User: The target is a DED domain-containing protein from Bdelloidea.

Target sequence: MTRSDFKLRTLLLEIDRHLTNVDRQRLCFLIGCEDVPRRLLDIIAKDGSAPMTDIWEALFDRRKITINNVNYLIERLGKIERLDLAELLKNYCPLPFSLSATPSTETRSQTTQRTTMSELFNYHDP

Starting minibinder: SFSMFVPKILKLMDQVDAAPSPIAFLEQIARTMEREIRRVKRQLRRAEADPKKDKDRIKSLKDTIRNVRLMLKEVRMMIADLQ

Predicted structure:
Amino acid sequence: MTRSDFKLRTLLLEIDRHLTNVDRQRLCFLIGCEDVPRRLLDIIAKDGSAPMTDIWEALFDRRKITINNVNYLIERLGKIERLDLAELLKNYCPLPFSLSATPSTETRSQTTQRTTMSELFNYHDP
Amino acid sequence: SFSMFVPKILKLMDQVDAAPSPIAFLEQIARTMEREIRRVKRQLRRAEADPKKDKDRIKSLKDTIRNVRLMLKEVRMMIADLQ
Repeated sequence: MTRSDFKLRTLLLEIDRHLTNVDRQRLCFLIGCEDVPRRLLDIIAKDGSAPMTDIWEALFDRRKITINNVNYLIERLGKIERLDLAELLKNYCPLPFSLSATPSTETRSQTTQRTTMSELFNYHDP
Repeated sequence: SFSMFVPKILKLMDQVDAAPSPIAFLEQIARTMEREIRRVKRQLRRAEADPKKDKDRIKSLKDTIRNVRLMLKEVRMMIADLQ
């Protein structure tokens, strides 16, 4: 297990924790059964509180996401209007641009909610 | 809002290669995760004892414990791979 693999998998766990039940169902609808086995999608459709972990692994297995390219998820998180979560994945990539964006434009646009060092060290125990 | 625990772990993980002993530093990261699991377990016990059974909070705390355990497993595998 590499550090990049750990970082991405940890971010996916954090993203799942912040998805609402409706977000998970919307995201699974956009993923569809051509990309992920239907039985995994059906679990979320019937219970939006179920974890996305198996769906993340199916996306890795089918190479829809890799440690070098998470644009598949960034786009779909944007479509369900979770730009905050899409930004977490954009900030994961060491290079801001993905190879998948060949015909248009260099969009290094910053939706500017970057975590700072002081935020990393300032969590609170409620 | 986002928990600050995950960004903390990711920042520490970025520092492993610069540490004098990467194994000892990874062990420190693992102990930080073990402390977080204990902290969240205390919150879970308090939430379960509360007469107002907030089922959404109880589930969120259980999900957090599950996630940190998965992260801890990965860190333990990294330590084993270096030995």

Expert: Nothing here is measured in a lab: the structures are computed, and each effect is judged by how a model rates the predicted interface.

User: What does L10Y do to the binder?

Expert: This mutant is a far poorer predicted binder, so the starting design remains the incumbent. L10, on binder helix 1, nestles against target F6, K7 and T10. With tyrosine there, the model cannot place the binder reliably. The larger ring and its polar hydroxyl probably do not fit the space leucine fills.

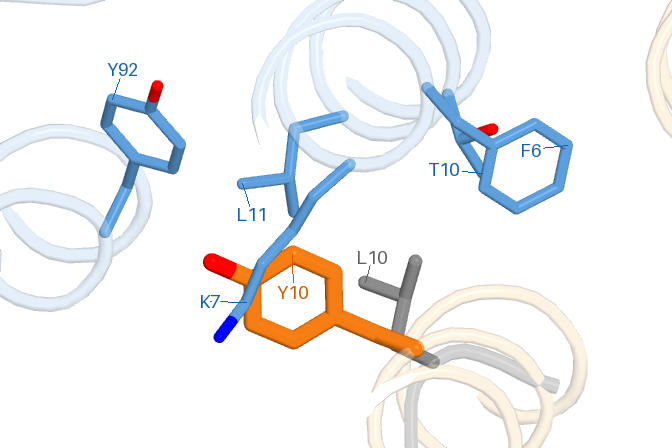
L10Y is laid onto the earlier pose near target F6, K7 and T10, with the old side chain gray, the new one orange and target residues blue. Only one of the repeated predictions is pictured each time, with dashes for its possible hydrogen bonds; some don't hold up in repeat predictions, and the text doesn't count them.

User: What about T64S?

Expert: It is predicted to be harmless, but brings no gain and is not kept. T64 on helix 3 only grazes target R17, whereas the smaller serine rests against it. The pose shifts, and binder S60 and D63 also reach R17, yet these added contacts give no overall advantage.

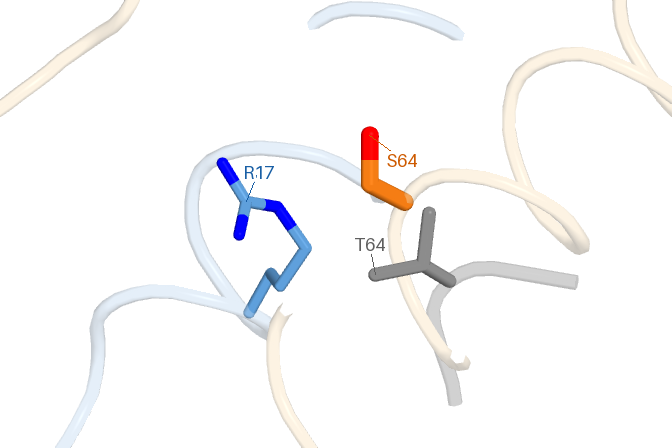
T64S is shown beside target R17.

User: How does M77E fare?

Expert: Predicted binding is about the same, and the incumbent stays. Neither methionine nor glutamate at this helix 3 position holds a steady target contact. In the shifted pose, binder F2 meets target E14, while binder K59 approaches the likewise positive target R24.

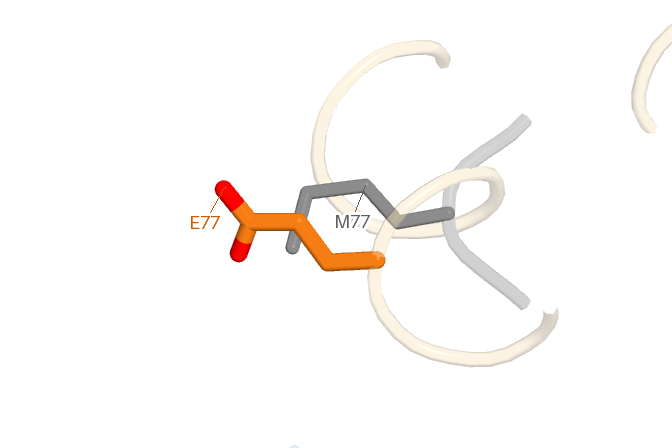
M77E is shown with no target residue close enough to draw.

User: And F2L?

Expert: The replacement is predicted to be neutral and is set aside. F2 on helix 1 leans on target H18, while leucine finds no lasting partner as the pose shifts. That aromatic contact appears dispensable.

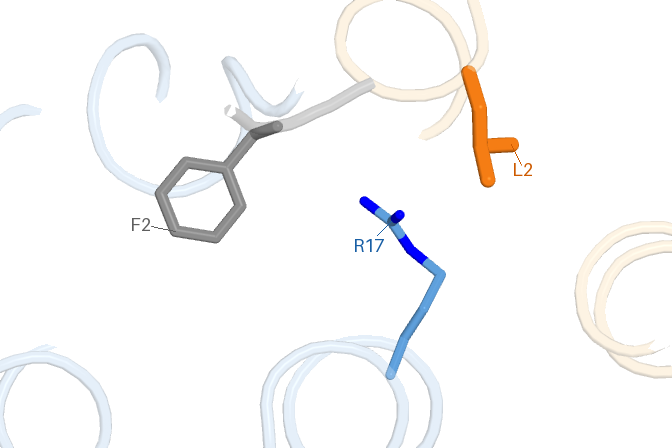
F2L is shown near target R17, with the old binder laid onto the new pose.

User: What happens with Q43Y?

Expert: It is predicted to be very harmful, so Q43 stays. This helix 2 glutamine has no steady contact with the target, yet the tyrosine mutant has no dependable placement. The contacts do not explain the loss.

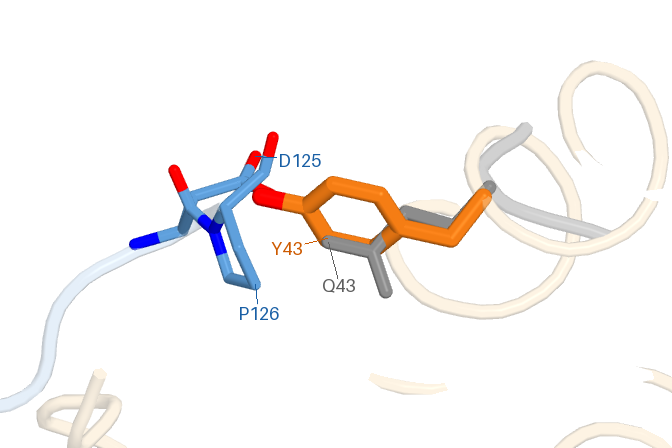
Q43Y is laid onto the earlier pose near target D125 and P126.

User: What does K52S do?

Expert: This mutant is a better predicted binder and becomes the incumbent. Position 52 lies in a binder loop, where neither lysine nor serine steadily touches the target. The pose shifts, so an indirect effect of loop shape or charge is possible, but no direct contact accounts for the gain.

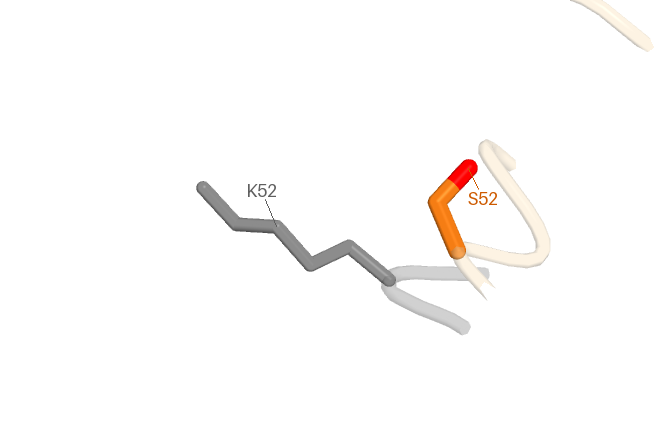
K52S is shown with no target residue within drawing range.

User: How does S3H compare with that incumbent?

Expert: It makes a poorer predicted binder and is dropped. In the incumbent, S3 on helix 1 hydrogen-bonds to target E14 and R17. Histidine instead lies against target F121 in a shifted pose, and binder K59 settles against target S49. The small hydroxyl seems to suit the charged patch better than a bulky ring does.

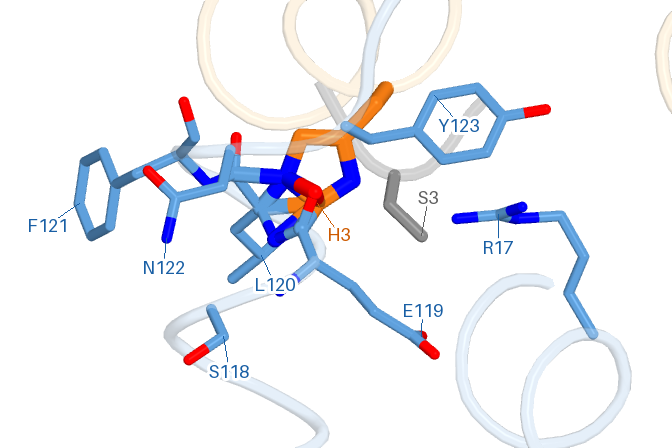
S3H is shown near target R17 and S118 through Y123, with the old binder laid onto the new pose.

User: What about D17S?

Expert: Predicted binding is much poorer, and the aspartate stays. D17 on helix 1 forms a salt bridge with target R3, which the short, uncharged serine hardly reaches. The pose shifts, binder F2 leaves target L13, and binder S3 loses its hydrogen bonds to target E14 and R17. The salt bridge may therefore help hold the whole helix in position.

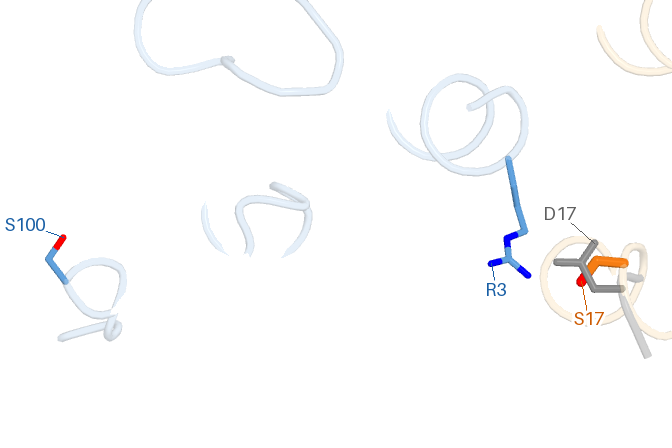
D17S is shown with target R3 and S100.

User: And N67D?

Expert: This replacement is predicted to be helpful and joins K52S in the incumbent. N67 on helix 3 sits against target L13. Aspartate, nearly identical in shape, keeps that contact and adds a salt bridge to target R17, the likely source of the gain. Binder S60 and D63 also engage R17, while the hydrogen bonds from binder S3 to R17 and from binder R66 to target T53 disappear.

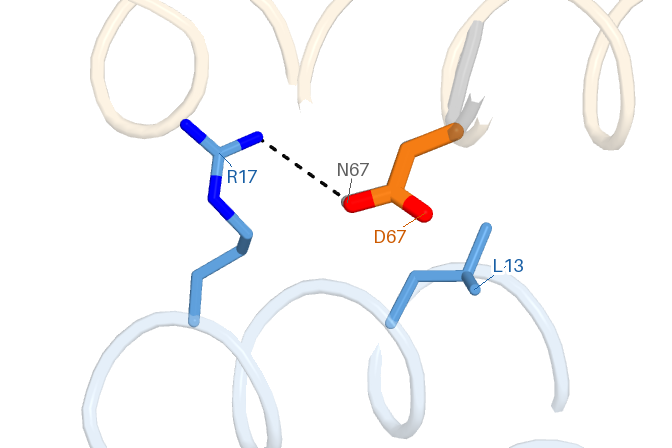
N67D is shown with target L13 and R17, with the old binder laid onto the new pose.

User: How does L12A do?

Expert: The prediction is essentially unchanged, and the incumbent stays. L12 on helix 1 touches target L120 and F121, whereas alanine only brushes L120. Binder M77 also loses contact with target M1. Packing against this far end of the target chain seems to count for little.

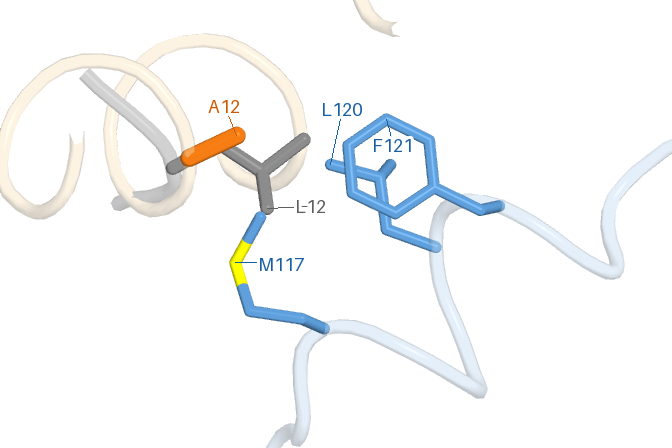
L12A is shown with target M117, L120 and F121.

User: What is the effect of E74W?

Expert: It gives a better predicted binder, making the incumbent K52S/N67D/E74W. E74 on helix 3 lies against target M1 and F6, and tryptophan keeps both while extending to target R9 and L13. Its broad ring plausibly covers this largely nonpolar surface better than a carboxylate can. Elsewhere, binder K59 gains a hydrogen bond to the backbone of target S49, while binder D63 and L70 part from target R17 and L13, respectively.

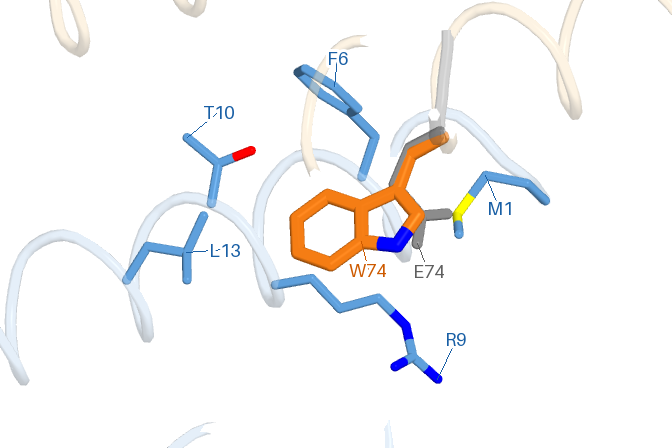
E74W is shown with target M1, F6, R9, T10 and L13.

User: What about I9V?

Expert: It is predicted to be harmless, with no benefit to carry forward. Isoleucine and valine at this helix 1 position both rest on target F6, so the slightly smaller branched side chain apparently suffices.

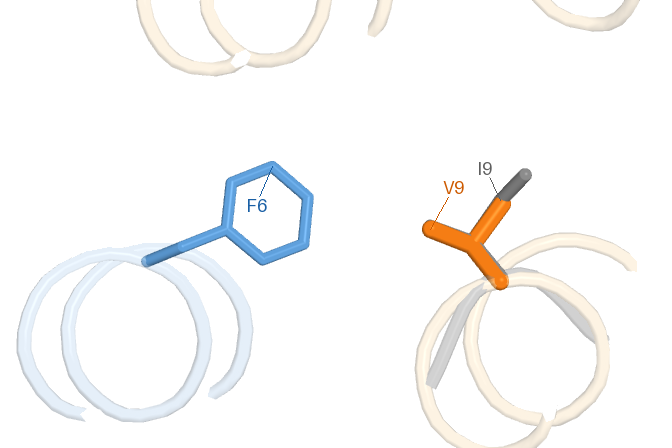
I9V is shown beside target F6, with the old binder laid onto the new pose.

User: And M78K?

Expert: This mutant is a far poorer predicted binder and is discarded. M78 on helix 3 fits against target M1, R3 and F6, while lysine merely skims M1. Binder S3, M13 and M77 also lose their contacts with target E14, R3 and M1, respectively. A positive charge is probably unwelcome on a nonpolar patch beside an arginine.

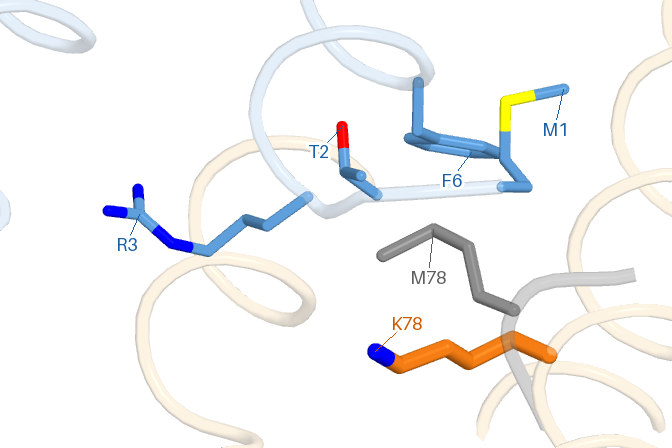
M78K is shown with target M1, T2, R3 and F6.

User: How does R66W fare?

Expert: The replacement is predicted to be very harmful, and the incumbent stands. R66 on helix 3 lies along target P51, but the tryptophan mutant yields no trustworthy arrangement of the complex. A rigid ring may not fit beside this target loop as a flexible arginine does, though that is uncertain without a reliable pose.

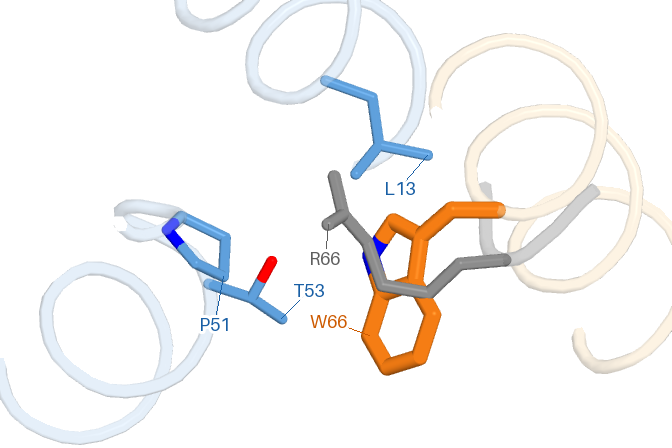
R66W is laid onto the earlier pose near target L13, P51 and T53.

User: What does E36M do?

Expert: It leaves predicted binding about level and is not adopted. Neither side chain at this helix 2 position steadily contacts the target. Binder D17 gains some packing against target R3, to no evident advantage.

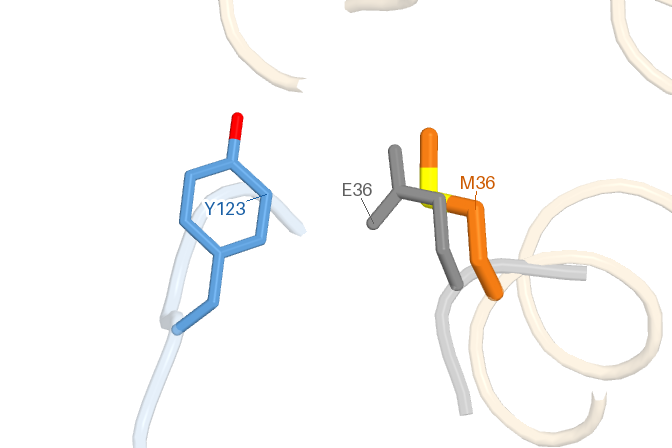
E36M is shown near target Y123.

User: What about L12D?

Expert: It is predicted to be harmless, though it does not displace the incumbent. In the incumbent's present pose, L12 on helix 1 has no lasting target partner, and aspartate finds none either. Binder L10 picks up a contact with target M117. With alanine and aspartate both tolerated, position 12 seems to matter little to the interface.

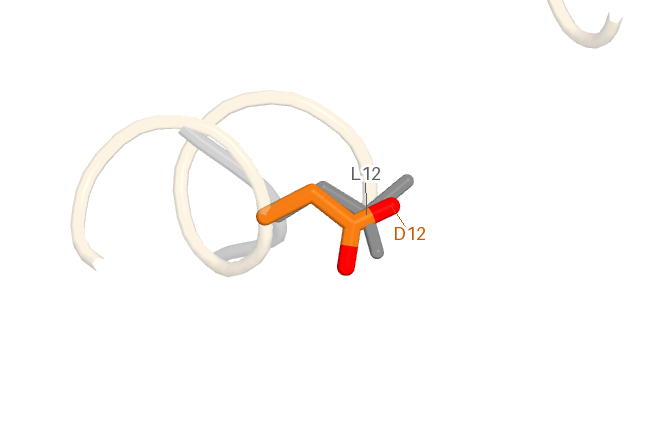
L12D is shown with the old binder laid onto the new pose and no target residue near enough to draw.

User: And E36K?

Expert: That mutant is a much poorer predicted binder, so E36 remains. This helix 2 glutamate has no steady target partner, yet with lysine the model finds no convincing pose. Because methionine is tolerated, the trouble may be the added positive charge, perhaps among the binder's own nearby arginines and lysines. The interface contacts do not settle it.

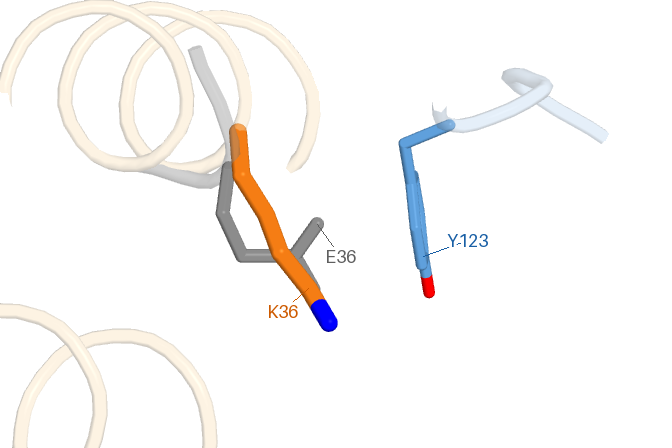
E36K is laid onto the earlier pose near target Y123.

User: What does M77E do in the present incumbent?

Expert: Once again it is predicted to be neutral and is not kept. M77 on helix 3 now rests against target M1, which glutamate only grazes. Weakening that contact appears to cost little.

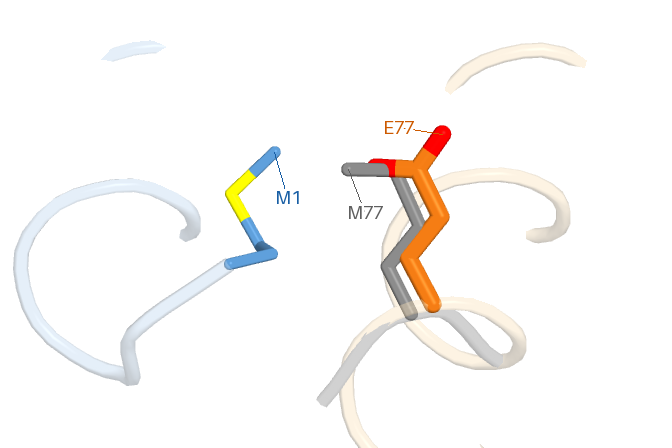
M77E is shown beside target M1.

User: How about M77L?

Expert: This mutant is neither a better nor a poorer predicted binder, so methionine stays. Leucine preserves the nonpolar contact with target M1, while binder P7 and L10 gain contacts with target S118 and M117, respectively. Since leucine and glutamate both fare like methionine, position 77 looks like a permissive edge of the interface.

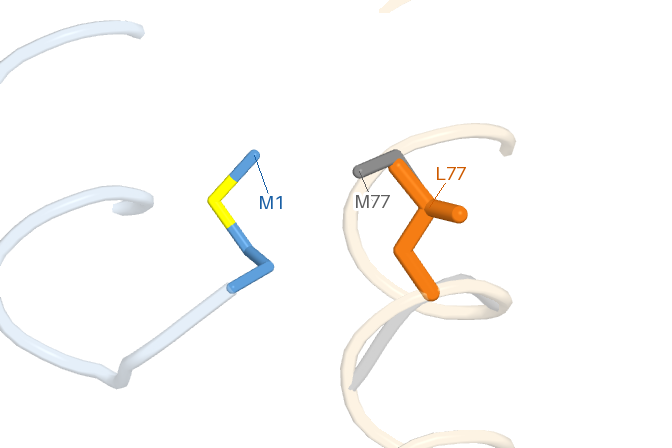
M77L is shown beside target M1, with the old binder laid onto the new pose.

User: Which design comes out best overall?

Expert: It is K52S/N67D/E74W, a far better predicted binder than the starting design, with a confidently modelled interface.

Final sequence: SFSMFVPKILKLMDQVDAAPSPIAFLEQIARTMEREIRRVKRQLRRAEADPSKDKDRIKSLKDTIRDVRLMLKWVRMMIADLQ

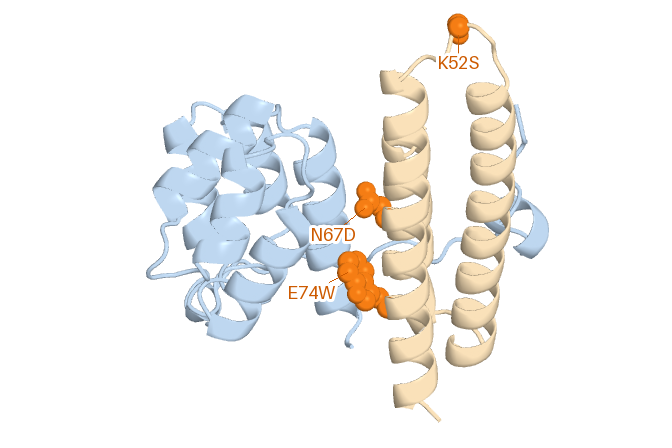
The whole final complex is shown with the target pale blue, the binder pale orange and the side chains of K52S/N67D/E74W as orange spheres.

User: What does this target want from a binder?

Expert: The predictions favor a nonpolar face on binder helices 1 and 3 that covers target F6, T10 and L13 and reaches target M1. Binder I9, L10, M13, M71, W74, V75 and M78 form it, with M33 from helix 2. Among the side chains compared, a broad aromatic ring does best at 74, leucine at 10 and uncharged methionine at 78, while isoleucine or valine serves at 9.

Around that face, they favor acidic side chains opposite the target's positive charges: binder D17 with target R3, and binder D67 with target R17. Binder D14 pairs similarly with target K7, though no mutant tests it. Serine is preferred to histidine at binder position 3, where it hydrogen-bonds to target E14, and to lysine at loop position 52, for reasons the contacts do not reveal.

The predictions argue against bulky rings at binder positions 10 and 66, lysine at 78 and loss of the charge at 17. They also disfavor Q43Y and E36K, so a position without a target contact is not automatically free to change. Binder positions 2, 12, 64 and 77 tolerate the replacements tried, but none of these improves predicted binding.